# Mutational study of a minibinder against Sm D3

The target was small nuclear ribonucleoprotein Sm D3 from Tremellomycetes, a member of the Sm ring of spliceosomal particles. The site comprised an exposed strand edge, a neighbouring hydrophobic helix surface and a rim of charged residues. All structures and binding effects described here were computed, and none was measured.

Target sequence: MANLGVPVKLLHESLGHVITVELKTGEMYRGKLMEAEDSLNIALREITVTARDGRVSQLEQVYIRGSMIRFIIVPDLLANAPM

Starting 72-residue binder: MSEEELTEEELRERFIKIARKFAEKLEKKYGMPPIFARDDEEDGEWVMVQPPVVIEAKNLDELEEKLERELQ

Here is the predicted structure of the unmutated complex.
């Protein structure tokens, strides 16, 4: 496992906050981060999914494997203020 | 186009486009997906975190240029 410390810490600071994750399939998930594992496996709730073609749908919860993630955008680091 | 002329929503959209543009190559080079963030109170700094590399830029034009240079 390579260099997991910094990305995992950023993700853990985002727990309970809305994040954006784009999958390798091109779908974009925006939802509240509920769990984050060292492998970047994540659980989201209250998700808005935007398909590659722009269609929007909703999910109550999802578990995303880190291997499916293309990139993650976390909110403003200072907006995530000390836990 | 200058960052001064963009709304916050337009800046966010451009940030996402930059992340999308470079994410695959970053993962191929460093072995894990990149995480992008905005670390600012007032002036805004745009950050890409991909250990062992951290790229910081004061605006999105600079971020894109640095990412292009990194992935030459």
């Amino acid at each position: 496992m390579a260099n997991l410390g910094v990305p995992v810490k950023l993700l853990h600071e985002s727990l309970g906050h809305v994040i954006t994750v784009e999958l390798k399939t091109g779908e974009m998930y925006r939802g509240k981060l509920m769990e984050a594992e060292d492998s970047l496996n994540i659980a989201l709730r209250e998700i808005t999914v935007t398909a590659r073609d722009g269609r929007v749908s909703q999910l109550e919860q999802v578990y995303i494997r880190g291997s499916m993630i293309r990139f993650i955008i976390v909110p403003d680091l200072l907006a995530n203020a000390p836990m | 186009m200058s960052e001064e002329e963009l709304t916050e929503e337009e800046l966010r959209e451009r940030f996402i486009k930059i992340a999308r543009k470079f994410a695959e190559k970053l993962e191929k080079k460093y072995g894990m997906p990149p995480i992008f963030a905005r670390d600012d109170e007032e002036d805004g700094e745009w950050v890409m975190v991909q250990p062992p590399v951290v790229i910081e830029a004061k605006n999105l034009d600079e971020l894109e240029e640095k990412l292009e240079r990194e992935l030459q």

In the starting model, binder Pro34 and Phe36 formed backbone hydrogen bonds along the target strand carrying Ile72 and Val74. The binder's first helix lay across target Arg70, Phe71 and Ile73, while its loops reached target Pro7 and Leu40. Each candidate was made from, and compared with, the best design up to that point, called the parent sequence.

## The first helix and the charged rim

The F15E variant was predicted to bind the target about as well as the parent sequence. Binder Phe15, in the first helix, rested against target Ile73, and glutamate kept that contact, suggesting that the aromatic ring was dispensable. Elsewhere, binder Met32 gained contact with target Leu40, and binder Glu24 lost its packing against target Arg70. The mutation was not kept.

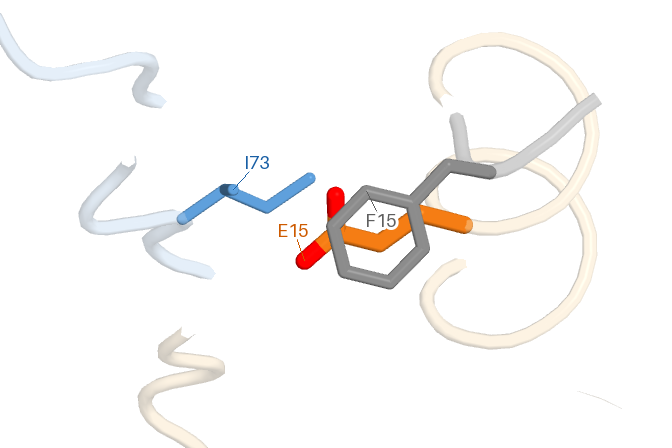
F15E beside target Ile73, with the old side chain in gray, the new one in orange and the target in blue. The close-ups each come from a single predicted structure, whose polar contacts are dashed; the text follows the consensus of the predictions, so the two can differ.

The D40K+V47Y+Q50A mutant was expected to bind more avidly than the parent sequence. Binder Asp40, in a loop, had placed a negative charge near target Asp76, and lysine replaced that pairing with packing and a salt bridge. Positions 47 and 50, in the binder's second strand, had no steady target contact before or after. Relief of charge repulsion was the likeliest explanation, although no candidate isolated it. All three mutations were carried forward.

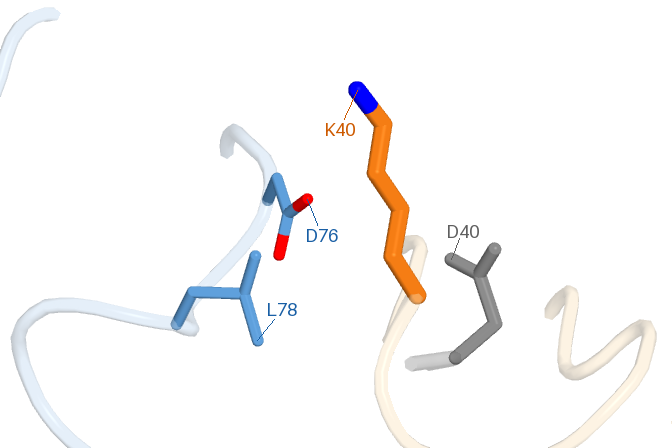
D40K with target Asp76 and Leu78.

## The loops and the paired strand

P51R, when placed in the parent sequence, shifted predicted binding very unfavorably. Binder Pro51 had nestled against target Pro7, which arginine only grazed, and binder Ile35 lost contact with target Leu11. A long, charged side chain probably made a poor substitute for a compact ring on this nonpolar surface. Pro51 was retained.

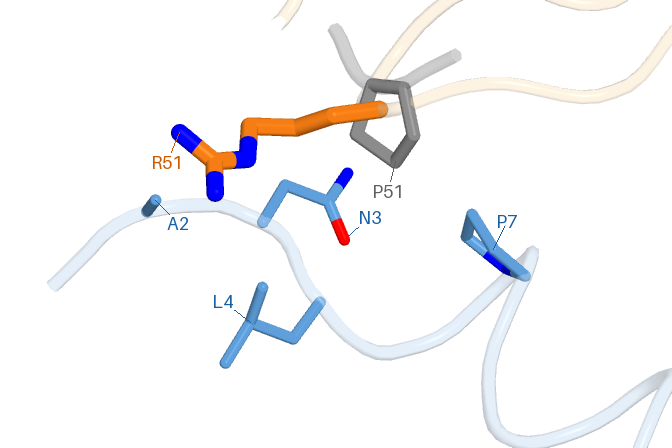
P51R with target Ala2, Asn3, Leu4 and Pro7.

In this binder, P34I+F36I+P51I sharply reduced computed binding. Binder Pro34 and Phe36 had covered target Phe71 and hydrogen-bonded to the target strand, while binder Pro51 had met target Pro7. The mutant could not be placed reliably on the target, so its contacts were unknown and the loss could not be assigned to any one mutation. It was discarded.

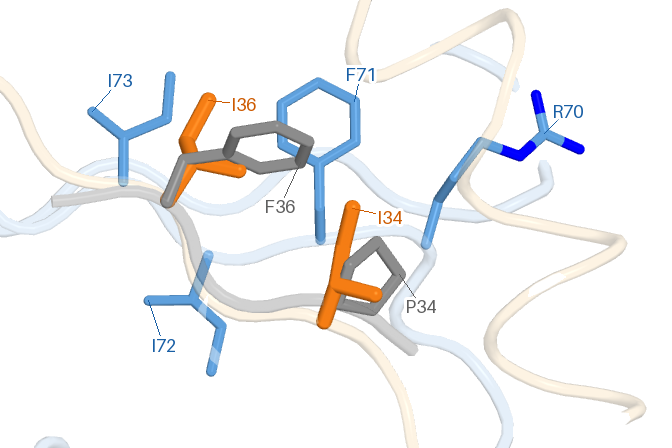
F36I and P34I with target Arg70, Phe71, Ile72 and Ile73.

## Around target Arg70 and Phe71

The E24D variant was predicted to bind the target better. In the first helix, binder Glu24 had leaned against target Arg70, whereas aspartate formed a salt bridge with it. The shorter side chain may have positioned the same charge more suitably. Binder Glu27 gave up its own bridge to Arg70, but binder Ala37 reached target Leu77, binder Tyr47 reached target Leu4, and binder Arg38 gained a backbone hydrogen bond to target Val74. E24D joined the parent sequence.

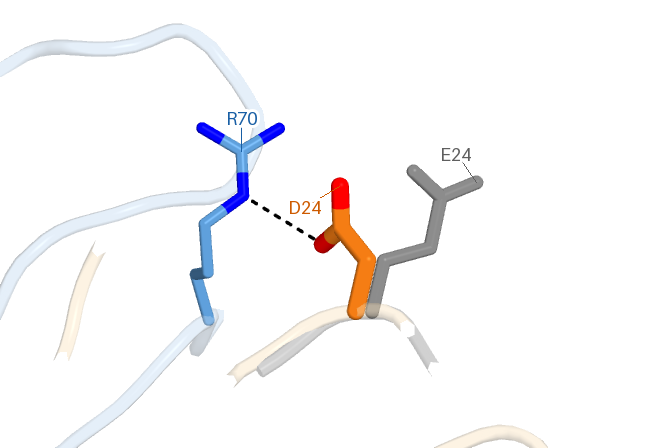
E24D with target Arg70.

The E27W+P33Q+Y47M mutant was expected to bind far less avidly than the parent sequence. Tryptophan replaced binder Glu27's salt bridge to target Lys24 with simple packing. Binder Gln33 kept the loop's contacts with target Leu40 and Ile69 and added a hydrogen bond to the backbone of target Gly66. Binder Met47 lacked tyrosine's contact with target Leu4. The lost charge pair, a looser loop or reduced packing could each have contributed, and none of the mutations was kept.

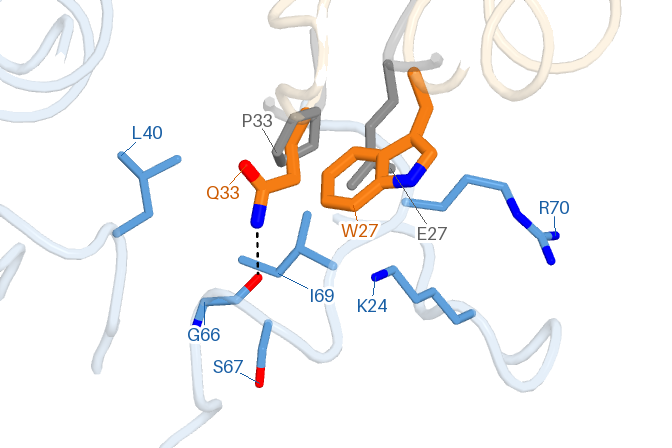
P33Q and E27W with target Lys24, Leu40, Gly66 and Ile69.

Placing R20Y in the parent sequence caused a large unfavorable shift in modelled binding. Binder Arg20, in the first helix, had both lain against target Phe71 and formed a salt bridge with target Glu22. Tyrosine touched target Glu22, Arg70 and Phe71 but could not supply the positive charge, which probably mattered more. Binder Tyr47, Val49 and Val54 also lost contact with target Leu4. Arg20 stayed.

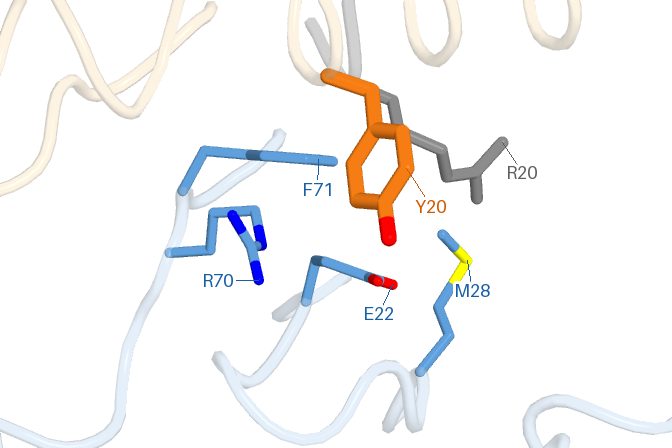
R20Y with target Glu22, Met28, Arg70 and Phe71.

## The first strand and the loop leading into it

P33L greatly reduced this binder's predicted affinity and was dropped. Leucine preserved the loop's contacts with target Leu40 and Ile69 and even added target Ile72, so the local contacts did not explain the result. Farther away, binder Arg38 lost its backbone hydrogen bond to target Val74, and binder Tyr47 and Val49 left target Leu4. Proline's restricted backbone may have helped align the strand that followed.

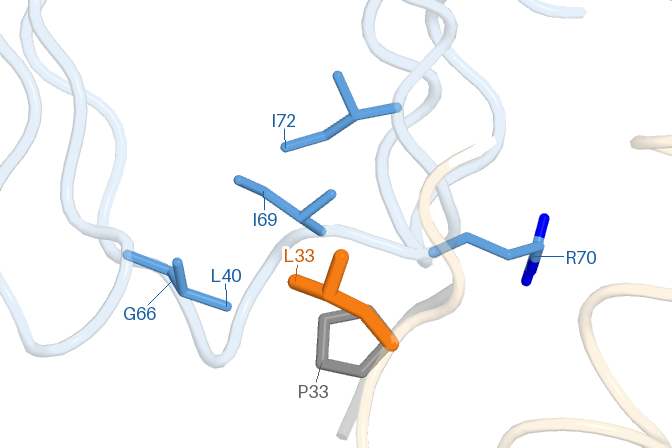
P33L with target Leu40, Ile69 and Ile72.

The F36I variant was computed to bind the target far worse. Isoleucine, in the binder's first strand, still touched target Phe71 and Ile73 and kept the backbone hydrogen bonds to target Ile72 and Val74. However, binder Phe15, Ile35 and Ala37 lost contact with target Ile73, Leu11 and Leu77, respectively. The broad aromatic ring may have supported the surrounding packing in a way that a smaller, branched side chain could not. Phe36 was retained.

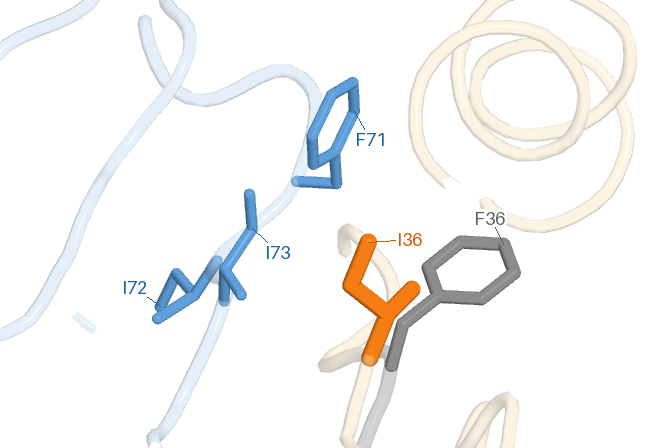
F36I with target Phe71, Ile72 and Ile73.

The P34V mutant was expected to hold the target much more weakly than the parent sequence did. Binder Pro34 had made a backbone hydrogen bond to target Ile72 just ahead of the first strand, and with valine no trustworthy binding arrangement emerged. Because valine also has a backbone carbonyl, the loss plausibly reflected the shape that proline imposed on the loop. The candidate was set aside.

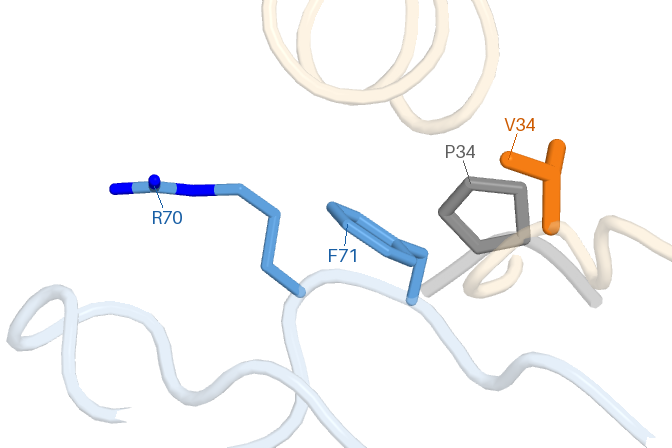
P34V with target Arg70 and Phe71.

## The helix face and the surrounding loops

I16V+N59T, when introduced into the parent sequence, shifted predicted binding favorably. Binder Val16 sat against target Met28 and Ile73 just as isoleucine had, and binder loop position 59 made no steady target contact with either side chain. A close approach between the like charges of binder Arg12 and target Arg30 disappeared. That may have helped, but the contacts did not show which mutation was responsible. Both were carried forward.

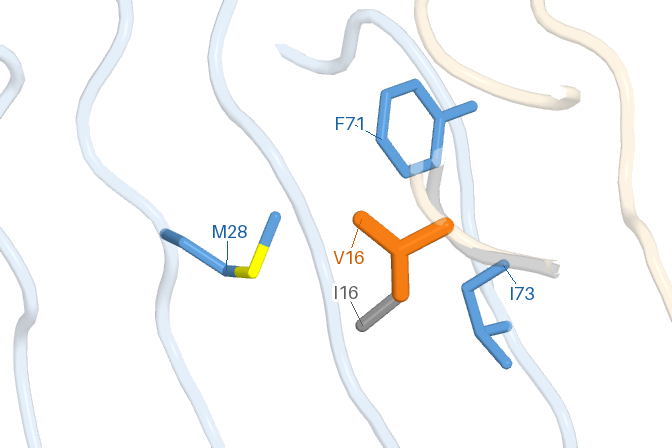
I16V with target Met28, Phe71 and Ile73.

In this binder, P52G did not appreciably alter computed binding. Binder Pro52 had no persistent target contact, and glycine only brushed target Asn3. Binder Val49 gained contact with target Pro7, while binder Ile35 and Lys40 lost their packing against target Leu11 and Asp76, respectively. This loop proline appeared to contribute little, and the parent sequence was left unchanged.

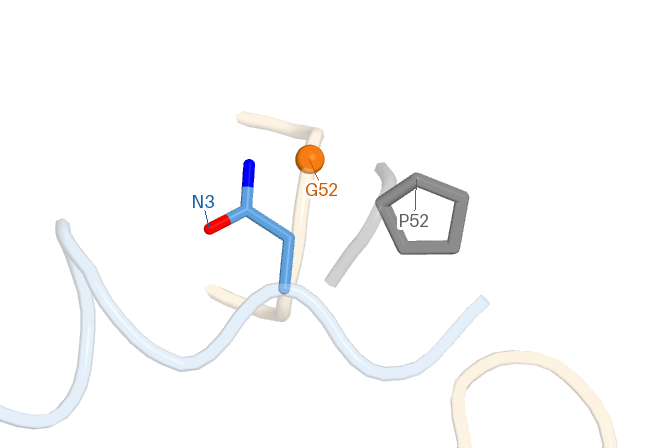
P52G with target Asn3.

The P33G variant was predicted to bind the target much worse. Binder Pro33 had fitted against target Leu40 and Ile69, whereas glycine merely skimmed target Ile69 and Arg70. Glycine removed both nonpolar surface and backbone restraint. Since leucine had kept the contacts and also fared badly, loss of proline's geometry was the more consistent explanation. Pro33 stayed.

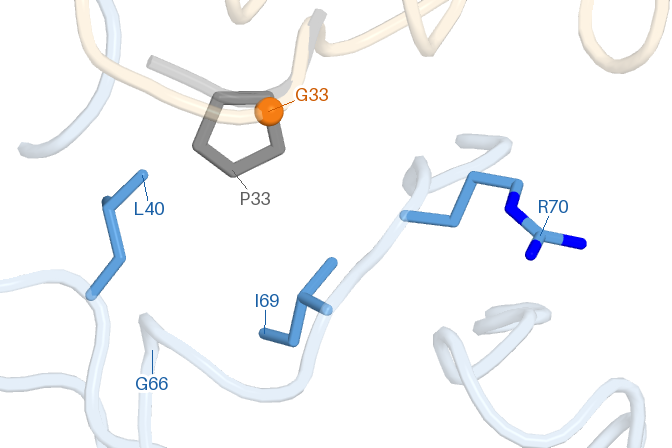
P33G with target Leu40, Gly66, Ile69 and Arg70.

The R20K+A23F+D24Q mutant was expected to bind far less avidly than the parent sequence. Binder Arg20 and Asp24 had formed salt bridges with target Glu22 and Arg70, and between them binder Ala23 had tucked against target Arg70 and Phe71. The modelled complex was too uncertain to yield new contacts. Crowding by phenylalanine, lysine's shorter reach and the lost negative charge were all possible causes. The candidate was discarded.

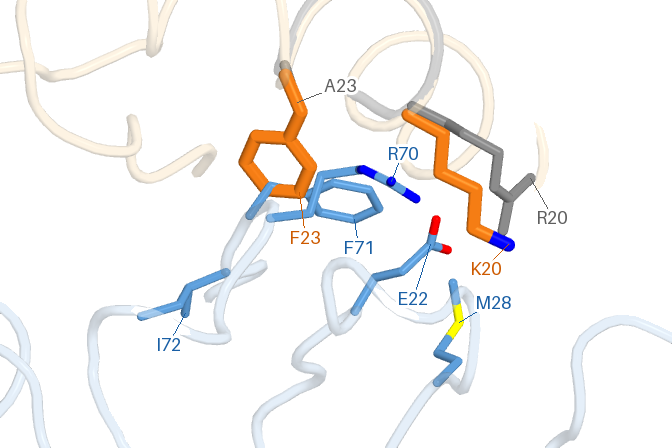
R20K and A23F, laid onto the earlier design's pose, with target Glu22, Arg70 and Phe71.

Adding R20T+P51L to the parent sequence shifted modelled binding steeply downward. Binder Thr20 scarcely reached target Glu22 and Phe71, and the salt bridge was gone. Binder Leu51 kept contact with target Pro7 and added target Leu4, but packing against target Leu10, Leu40 and Leu77 was lost from other binder residues. The result agreed with R20Y in pointing to a need for arginine, though P51L could have contributed. Neither mutation was kept.

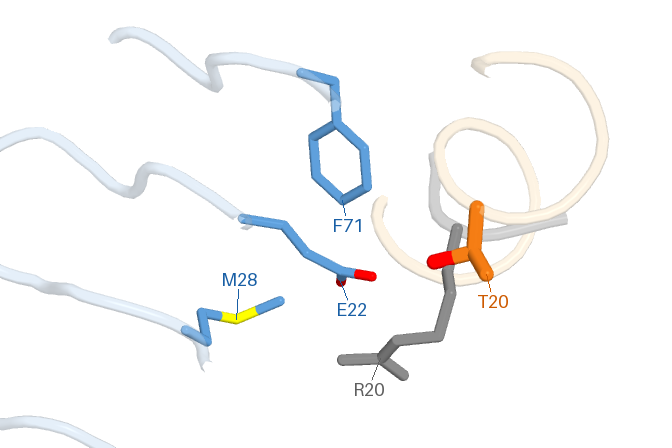
R20T with target Glu22, Met28 and Phe71.

P34Y+K40R severely reduced predicted binding. Binder Pro34 had touched target Phe71 and hydrogen-bonded to target Ile72, and binder Lys40 had rested against target Asp76. The mutant had no dependable placement on the target. Arginine preserved the charge at position 40, so the earlier P34V result made loss of proline the likelier cause. The parent sequence was retained.

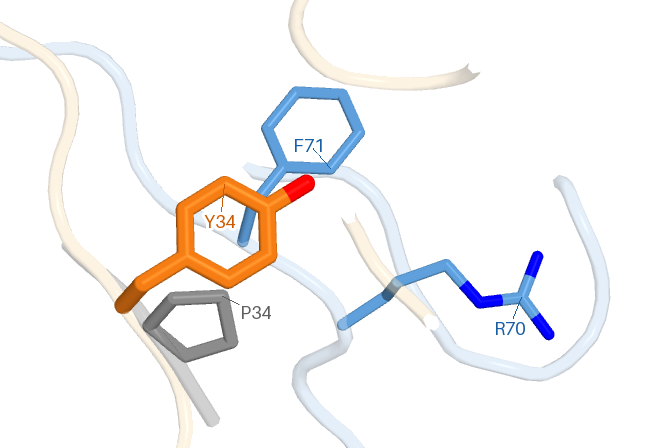
P34Y with target Arg70 and Phe71.

## The whole interface

The best design carried I16V+E24D+D40K+V47Y+Q50A+N59T. It was predicted to bind far better than the starting binder, and its interface was modelled with confidence.

Final sequence: MSEEELTEEELRERFVKIARKFADKLEKKYGMPPIFARDKEEDGEWYMVAPPVVIEAKTLDELEEKLERELQ

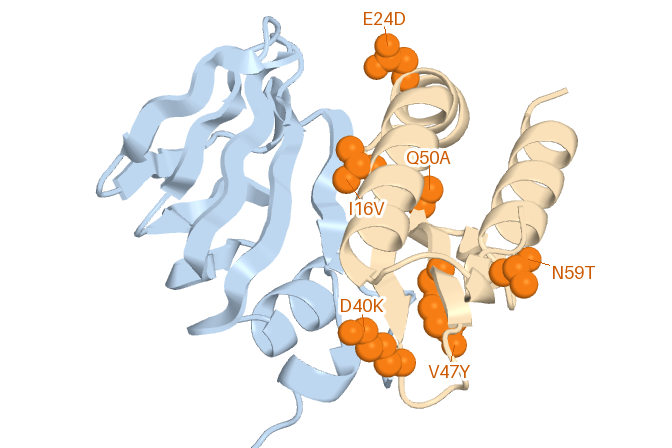
The final complex, with the target in pale blue, the binder in pale orange and the side chains that differ from the start as orange spheres.

The predictions favored a binder that paired with the target's strand edge through the backbones of Pro34, Phe36 and Arg38. They preferred proline at binder positions 33 and 34, apparently for loop shape, and phenylalanine at 36 over target Phe71 and Ile73. Nonpolar binder residues covered the adjoining surface, with Ile35 and Pro51 on target Pro7, Val16 on target Met28 and Ile73, and the small Ala23 against target Phe71.

At the rim, the predictions favored complementary charges: binder Arg20 opposite target Glu22, and binder Asp24 opposite target Arg70. Binder Glu27 near target Lys24 and binder Lys40 near target Asp76 fitted the same pattern, though they were only tested in combinations. Binder positions 15 and 52 tolerated the substitutions tried. The models argued against replacing Pro33 or Pro34, trading Phe36 for isoleucine, removing the charge of Arg20 or putting arginine at position 51, even where the new side chain touched more of the target.